Engineer: This site on a STAS/SEC14 domain-containing protein from Pseudomonadota asks a binder to satisfy the backbone of an exposed strand while covering a hydrophobic patch bordered by both kinds of charge.

The target is: MPDLDREFLIAFSTYDDVLRARVIGVRSLESTVGYWEAIAKELALCRSGGLLLVDELQGEELSASEWKTLVANMLGRGLDGVRIAHVKPFALDQIDYCERSATAAGLVARVFREEAQARRWLAGPGG

The starting minibinder, 65 residues long, is: NNEYKGFRIKLKASPERRKEFAKILKEIVGLDVDPKTLDIYIEDLSPEDRKKVDEFWEEIKRRFQ

Computed backbone of the complex, before any changes:
């Protein structure tokens, strides 16, 4: 109740050379930073070349300044060379901005509405 | 999920919610976990256990709505 903005549940599994992460909770900068920290720790264990993130957080998308903070937080956390497919099944009004911010920071990341599209991108040659 | 190897669940939540989720995890999946950490890993999930984990996930999802 009082700490919903920090709360999330995340489940990890792997297939081929891909770490799949599925996350639920309420979207905020804090919950989003928190689940990316959990992802980074898991990638250090499994060392997958790809990440399939199914992001089912509810609520409004992060603001532009929050996105900048998130991307800055992700740098140096072991995401180098990892191809990141971020699936947001809820409506995505700022998909282009999210991809541009990550690319400008040097991440290999794409955002998708559907997991099937993300899996196809991860299975192909680098994008 | 038949194609996946290994399975791990992590929760960031209040102590009350951690106890709630640990109880549901035991009831649906049959796993005893420490609610203070609620960080579990299962190397090989049977198809039946994966179905139970999916049921657990959907139950928890309703609790976040």
């Amino acid at each position: 109740m009082p700490d919903l903005d920090r709360e999330f549940l995340i489940a990890f599994s792997t297939y081929d050379d891909v770490l799949r992460a599925r996350v639920i909770g309420v979207r905020s900068l804090e919950s989003t930073v928190g689940y990316w920290e959990a992802i980074a720790k898991e990638l250090a264990l499994c060392r997958s070349g790809g990440l399939l993130l199914v992001d089912e957080l509810q609520g409004e998308e992060l603001s532009a300044s929050e996105w900048k903070t998130l991307v800055a937080n992700m740098l140096g956390r072991g995401l180098d060379g990892v191809r990141i497919a971020h699936v947001k099944p809820f409506a995505l009004d700022q998909i282009d901005y999210c991809e541009r911010s990550a690319t400008a920071a040097g991440l290999v990341a794409r955002v998708f509405r559907e997991e099937a599209q993300a899996r196809r991108w991860l299975a192909g040659p680098g994008g | 999920n038949n194609e996946y190897k290994g399975f791990r669940i992590k929760l960031k939540a209040s102590p009350e919610r951690r106890k709630e989720f640990a109880k549901i995890l035991k009831e649906i999946v049959g796993l005893d976990v420490d609610p203070k950490t609620l960080d579990i890993y299962i190397e090989d999930l049977s198809p039946e256990d994966r179905k139970k984990v999916d049921e657990f996930w959907e139950e928890i999802k309703r609790r976040f709505q």

How do they meet?

Analyst: Every structure and outcome here is computed, not measured. Binder R8, K10 and K12 pair their backbones with target F12, I10 and F8. Binder W57 and I60 in the second helix, and F64 just beyond it, cover the patch around target L9 and I24. This design is the parent, our point of comparison, until a variant outranks it.

Engineer: What does Y4W/I60L do?

Analyst: It is predicted to be harmless, with no gain. In the binder's opening loop, W4 keeps target S13 but loses T14, while L60 keeps target L9 but loses I24.

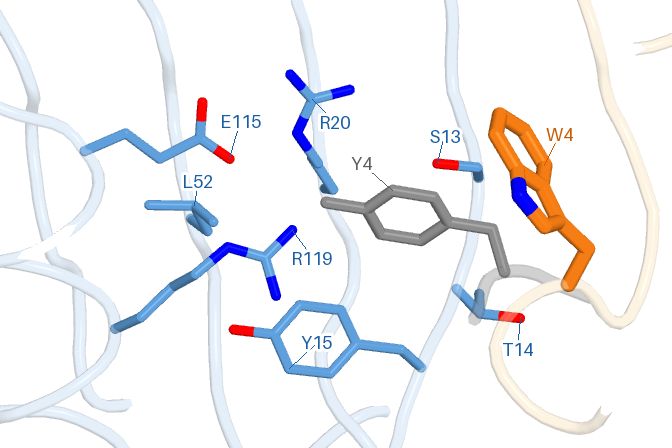
Y4W near target S13, T14 and Y15, with the old side chain gray, the new one orange and target residues blue. Dashes in these pictures mark polar contacts in a single prediction; some don't hold up in repeat predictions, and the text doesn't count them.

Engineer: And F7P, in the binder's strand?

Analyst: Predicted binding is about the same. Contact shifts from target A11 to S13, and binder I9 picks up A11. Proline often disrupts strands, but this one precedes the paired stretch, which may spare it.

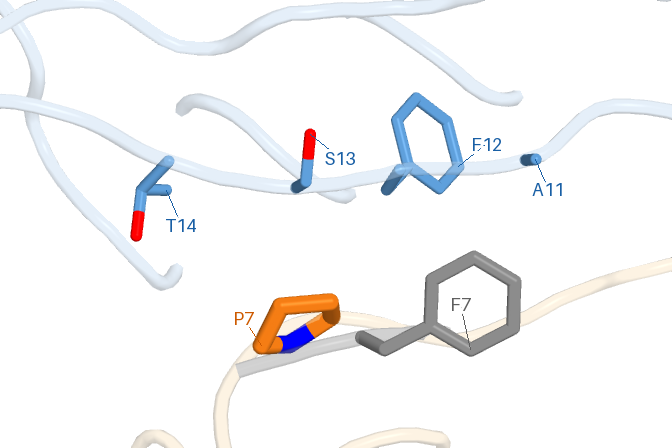
F7P beside target A11, F12 and S13.

Engineer: What about K61L, in the second helix?

Analyst: It is expected to bind about as well. Leucine gives up the salt bridge to target E56 but still rests on I24, and binder W57 gains a hydrogen bond to target E56, perhaps compensating.

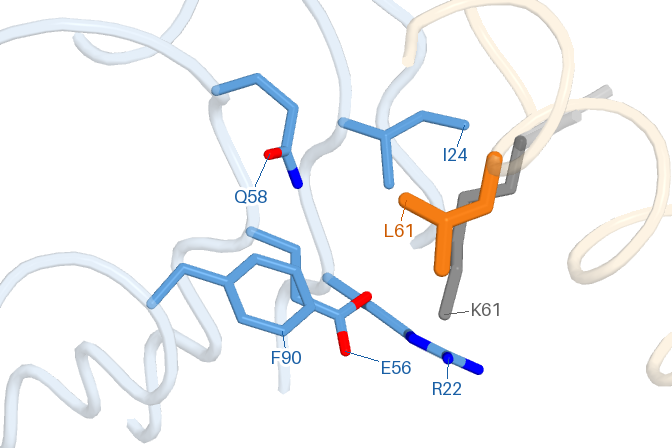
K61L with target R22, I24 and E56.

Engineer: And E58D, a turn earlier?

Analyst: The edit is predicted to be harmless. The shorter acid loses its salt bridge and only grazes target R22, suggesting that this pairing contributes little.

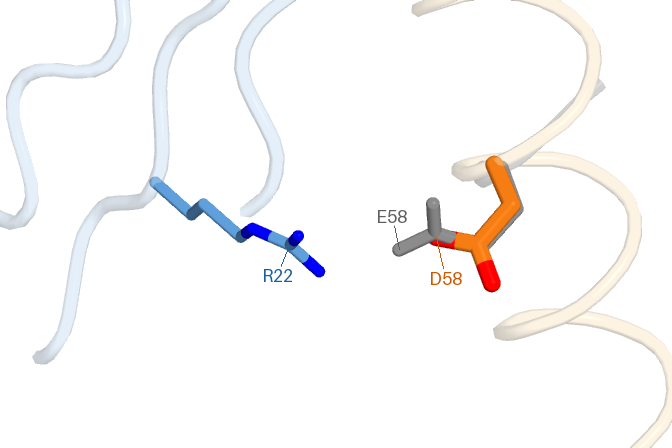
E58D and target R22.

Engineer: How does G6S/K61R fare?

Analyst: Expected binding hardly moves. Binder loop position 6 stays at the fringe. R61 remains on target I24 and near the like charge of target R22, but lacks lysine's bridge to E56.

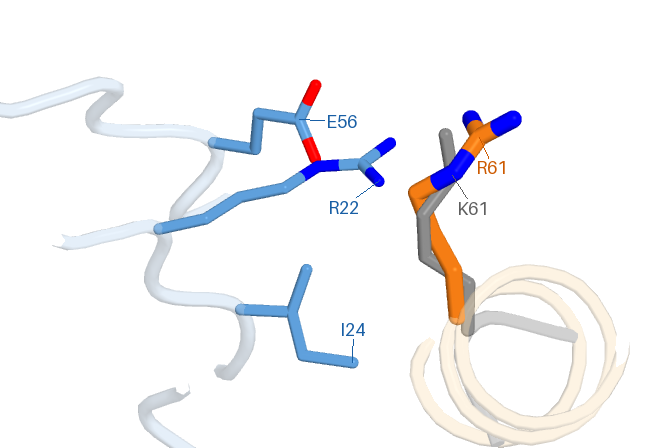
K61R near target R22, I24 and E56.

Engineer: What about K12W, in the strand?

Analyst: It is predicted to bind no better or worse. Tryptophan reaches target A38 and preserves the packing and backbone hydrogen bond with F8. The backbone probably matters more here than the side chain.

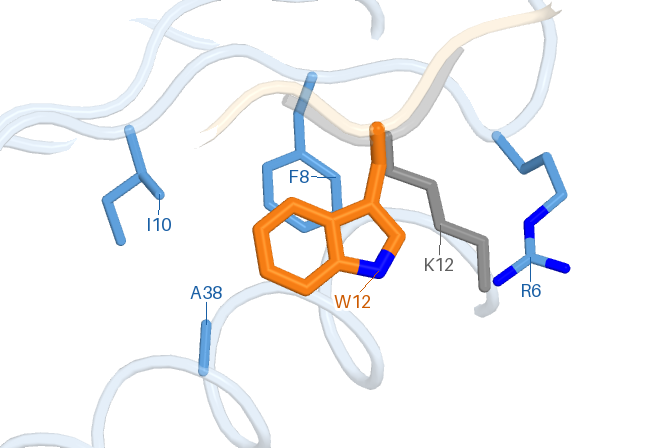
K12W with target F8 and A38.

Engineer: And S14R, in the following loop?

Analyst: The prediction is neutral. Arginine keeps the backbone hydrogen bond to target E7, adds a salt bridge to it and leans on target L4. The contacts don't explain why this earns nothing.

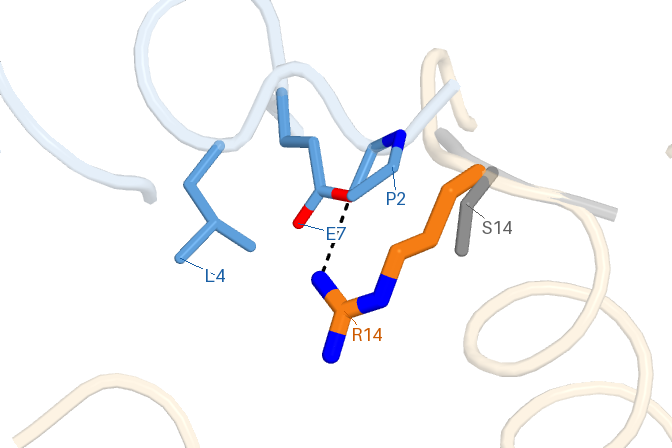
S14R beside target L4 and E7.

Engineer: What comes of N1D/R17K?

Analyst: Together they are predicted to be harmless. The binder's first residue has no lasting target contact either way, and K17, in the first helix, preserves the positive charge and the bridge to target E7.

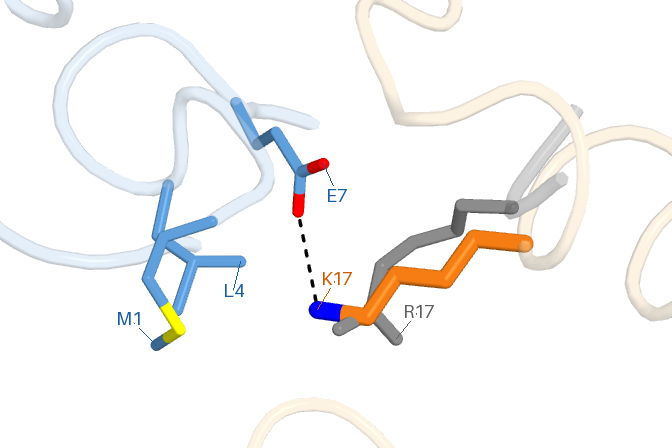
R17K near target L4 and E7.

Engineer: And A13E/E58R?

Analyst: This variant is expected to be a far weaker binder, and it cannot be placed reliably on the target. In the parent, loop residue A13 lies against target E7, and E58 pairs with target R22. Each edit would bring like charges together, so repulsion is plausible, but neither can be blamed alone.

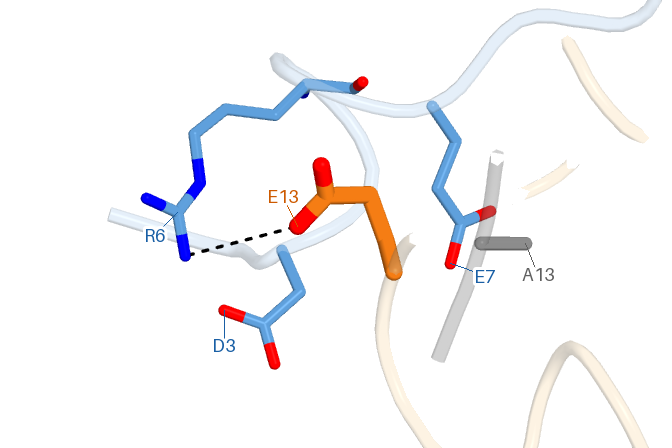
A13E with target D3, R6 and E7.

Engineer: What about K5T, in the opening loop?

Analyst: Predicted binding holds steady. Either residue only brushes target T14, so there seems little to lose. The starting design is still the parent.

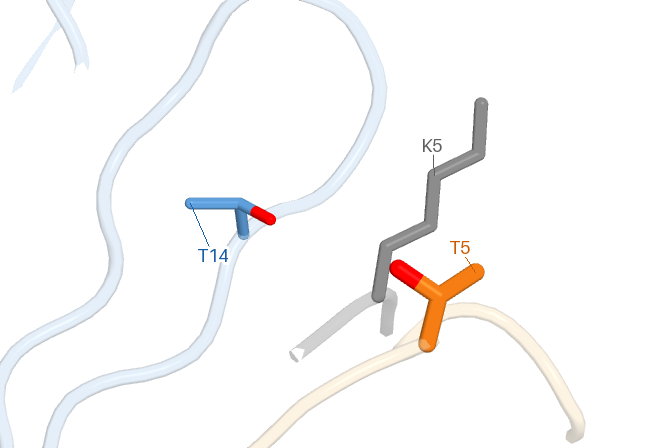
K5T beside target T14.

Engineer: How about D54E/I60M, both in the second helix?

Analyst: The pair is predicted to bind better. Binder D54 has no stable target contact, whereas E54, one carbon longer, reaches target R22 and takes over the salt bridge from binder E58. Flexible M60 stays on target L9 and leaves I24. Binder K61 also no longer crowds target R22. A better charge arrangement may be the reason, though neither edit is isolated. Both carry forward into the new parent.

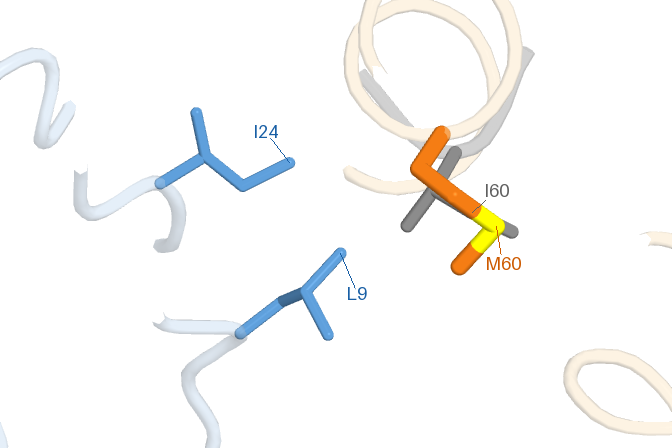
I60M with target L9 and I24.

Engineer: What does Y4E do on that parent?

Analyst: It is predicted to be helpful, and it is kept. Where tyrosine rests against target T14, glutamate hydrogen bonds to S13, touches Y15 and forms salt bridges with R20 and R119. Those target arginines apparently outweigh the nearby like charge of target E115. Since the earlier variant with tryptophan here is neutral, charge seems more useful than aromatic bulk.

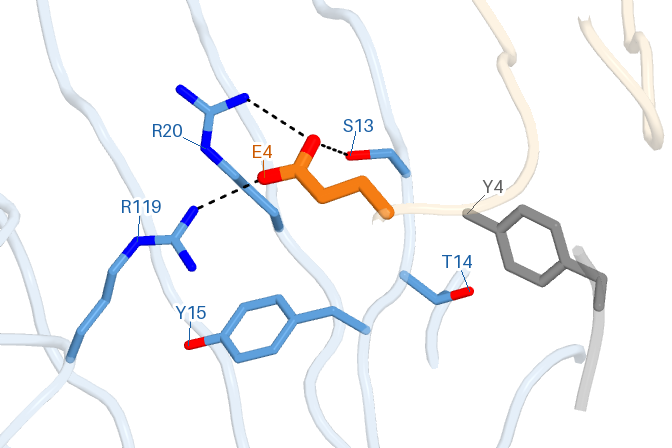
Y4E near target S13, Y15, R20 and R119, with the old binder laid onto the new pose.

Engineer: And F7I, back in the strand?

Analyst: It is expected to bind much like the parent. Isoleucine settles against target A11, which phenylalanine now only skims, but binder E4 loses its bridge to target R119. As with proline, contacts shuffle without a net gain.

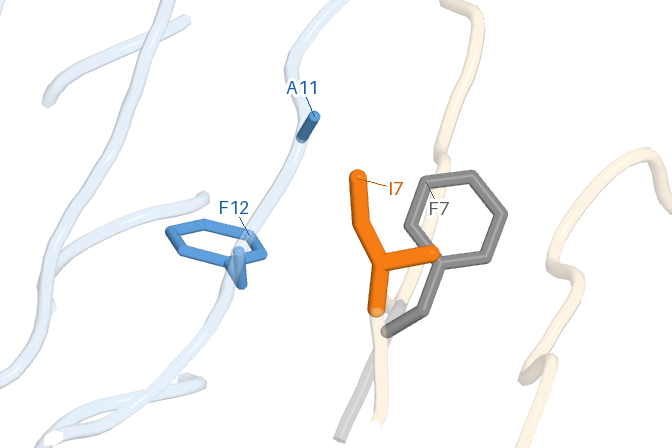
F7I beside target A11 and F12.

Engineer: What about A13H?

Analyst: That edit is predicted to be harmful, so alanine stays. Histidine adds a hydrogen bond to target E7, but neighboring binder K12 loses its backbone bond to target F8. A larger residue in this loop may pry open the end of the strand pairing.

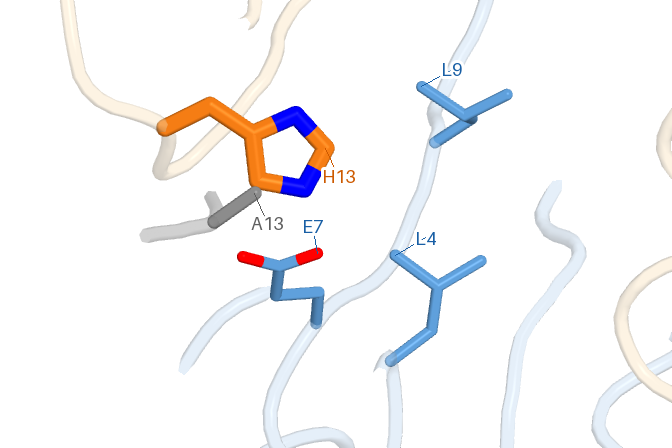
A13H with target L4, E7 and L9.

Engineer: How does K5G/R17L compare?

Analyst: It is predicted to bind worse and is dropped. Leucine touches target L4 and E7 but cannot replace arginine's salt bridge. Glycine loses the backbone hydrogen bond that K5 makes to target T14 in this parent, and binder E4 loses its bonds to target S13 and R20. A looser loop, the missing charge or both could be responsible.

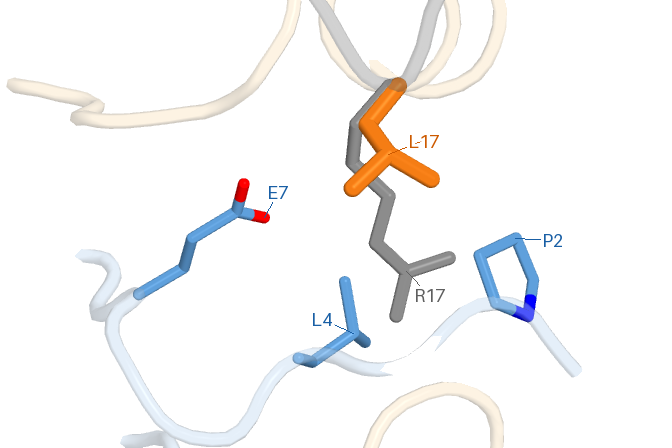
R17L near target P2, L4 and E7.

Engineer: And W57F, in the second helix?

Analyst: The swap is predicted to be harmless but no improvement, so the parent stands. The smaller ring gives up target I10 and V23 yet still covers L9, A11, R22 and I24, which appears sufficient.

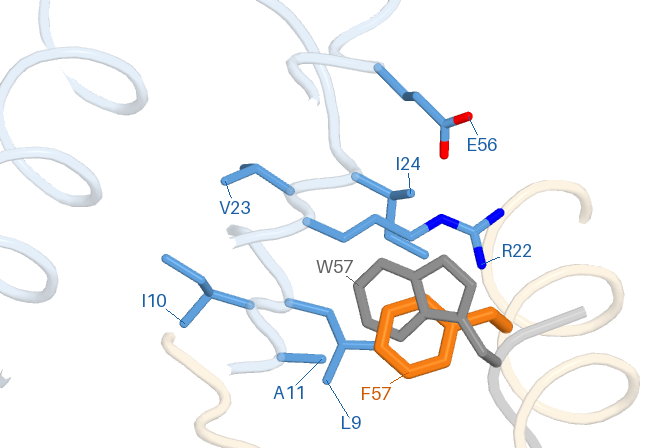
W57F with target L9, A11, R22 and I24.

Engineer: What does L38F do, in a binder loop?

Analyst: This variant is expected to be a far stronger binder and becomes the parent. Leucine makes no consistent target contact, and phenylalanine only just reaches target L9. Elsewhere, binder K5 gains another hydrogen bond to target T14, and binder I9 shifts from target A11 to L9. These small changes don't explain so large an effect. The ring might steady the binder's own fold, but that is conjecture.

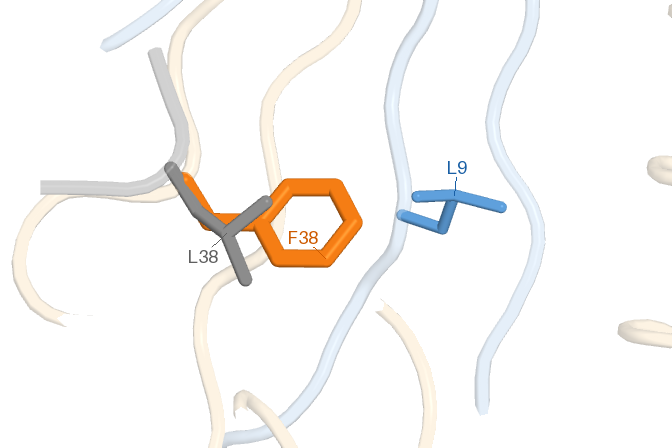
L38F and target L9.

Engineer: Which design ranks highest overall?

Analyst: The one carrying Y4E/L38F/D54E/I60M, which has a confidently modelled interface and is predicted to bind far better than the start.

Its sequence is: NNEEKGFRIKLKASPERRKEFAKILKEIVGLDVDPKTFDIYIEDLSPEDRKKVEEFWEEMKRRFQ

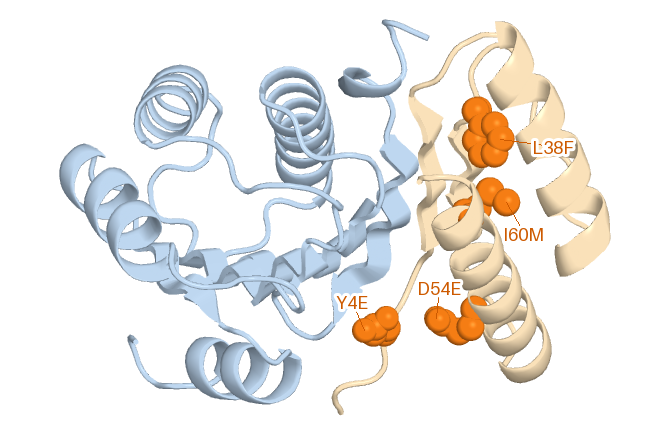
The whole final complex, with the target pale blue, the binder pale orange and side chains that differ from the start as orange spheres.

Engineer: So what does this target want from a binder?

Analyst: The predictions favor backbone pairing through binder positions 8, 10 and 12, extended by position 5 against target T14. Beside that, they favor hydrophobic side chains at binder 9, 11, 57, 60 and 64 over the patch around target L9 and I24. Either tryptophan or phenylalanine serves at 57, and phenylalanine is strongly preferred to leucine at 38.

Around the rim, the favored design matches charges: binder E4 faces target R20 and R119, binder E54 faces target R22, binder R8 faces target E42, and a positive residue at binder 17 faces target E7. Binder positions 7, 12, 14 and 61 tolerate the replacements seen here without benefiting.

The predictions argue for keeping binder 13 small, and against two combinations: an acid at 13 with a base at 58, and glycine at 5 with leucine at 17. Extra side-chain contacts do not by themselves improve predicted binding, especially when backbone pairing is lost in exchange.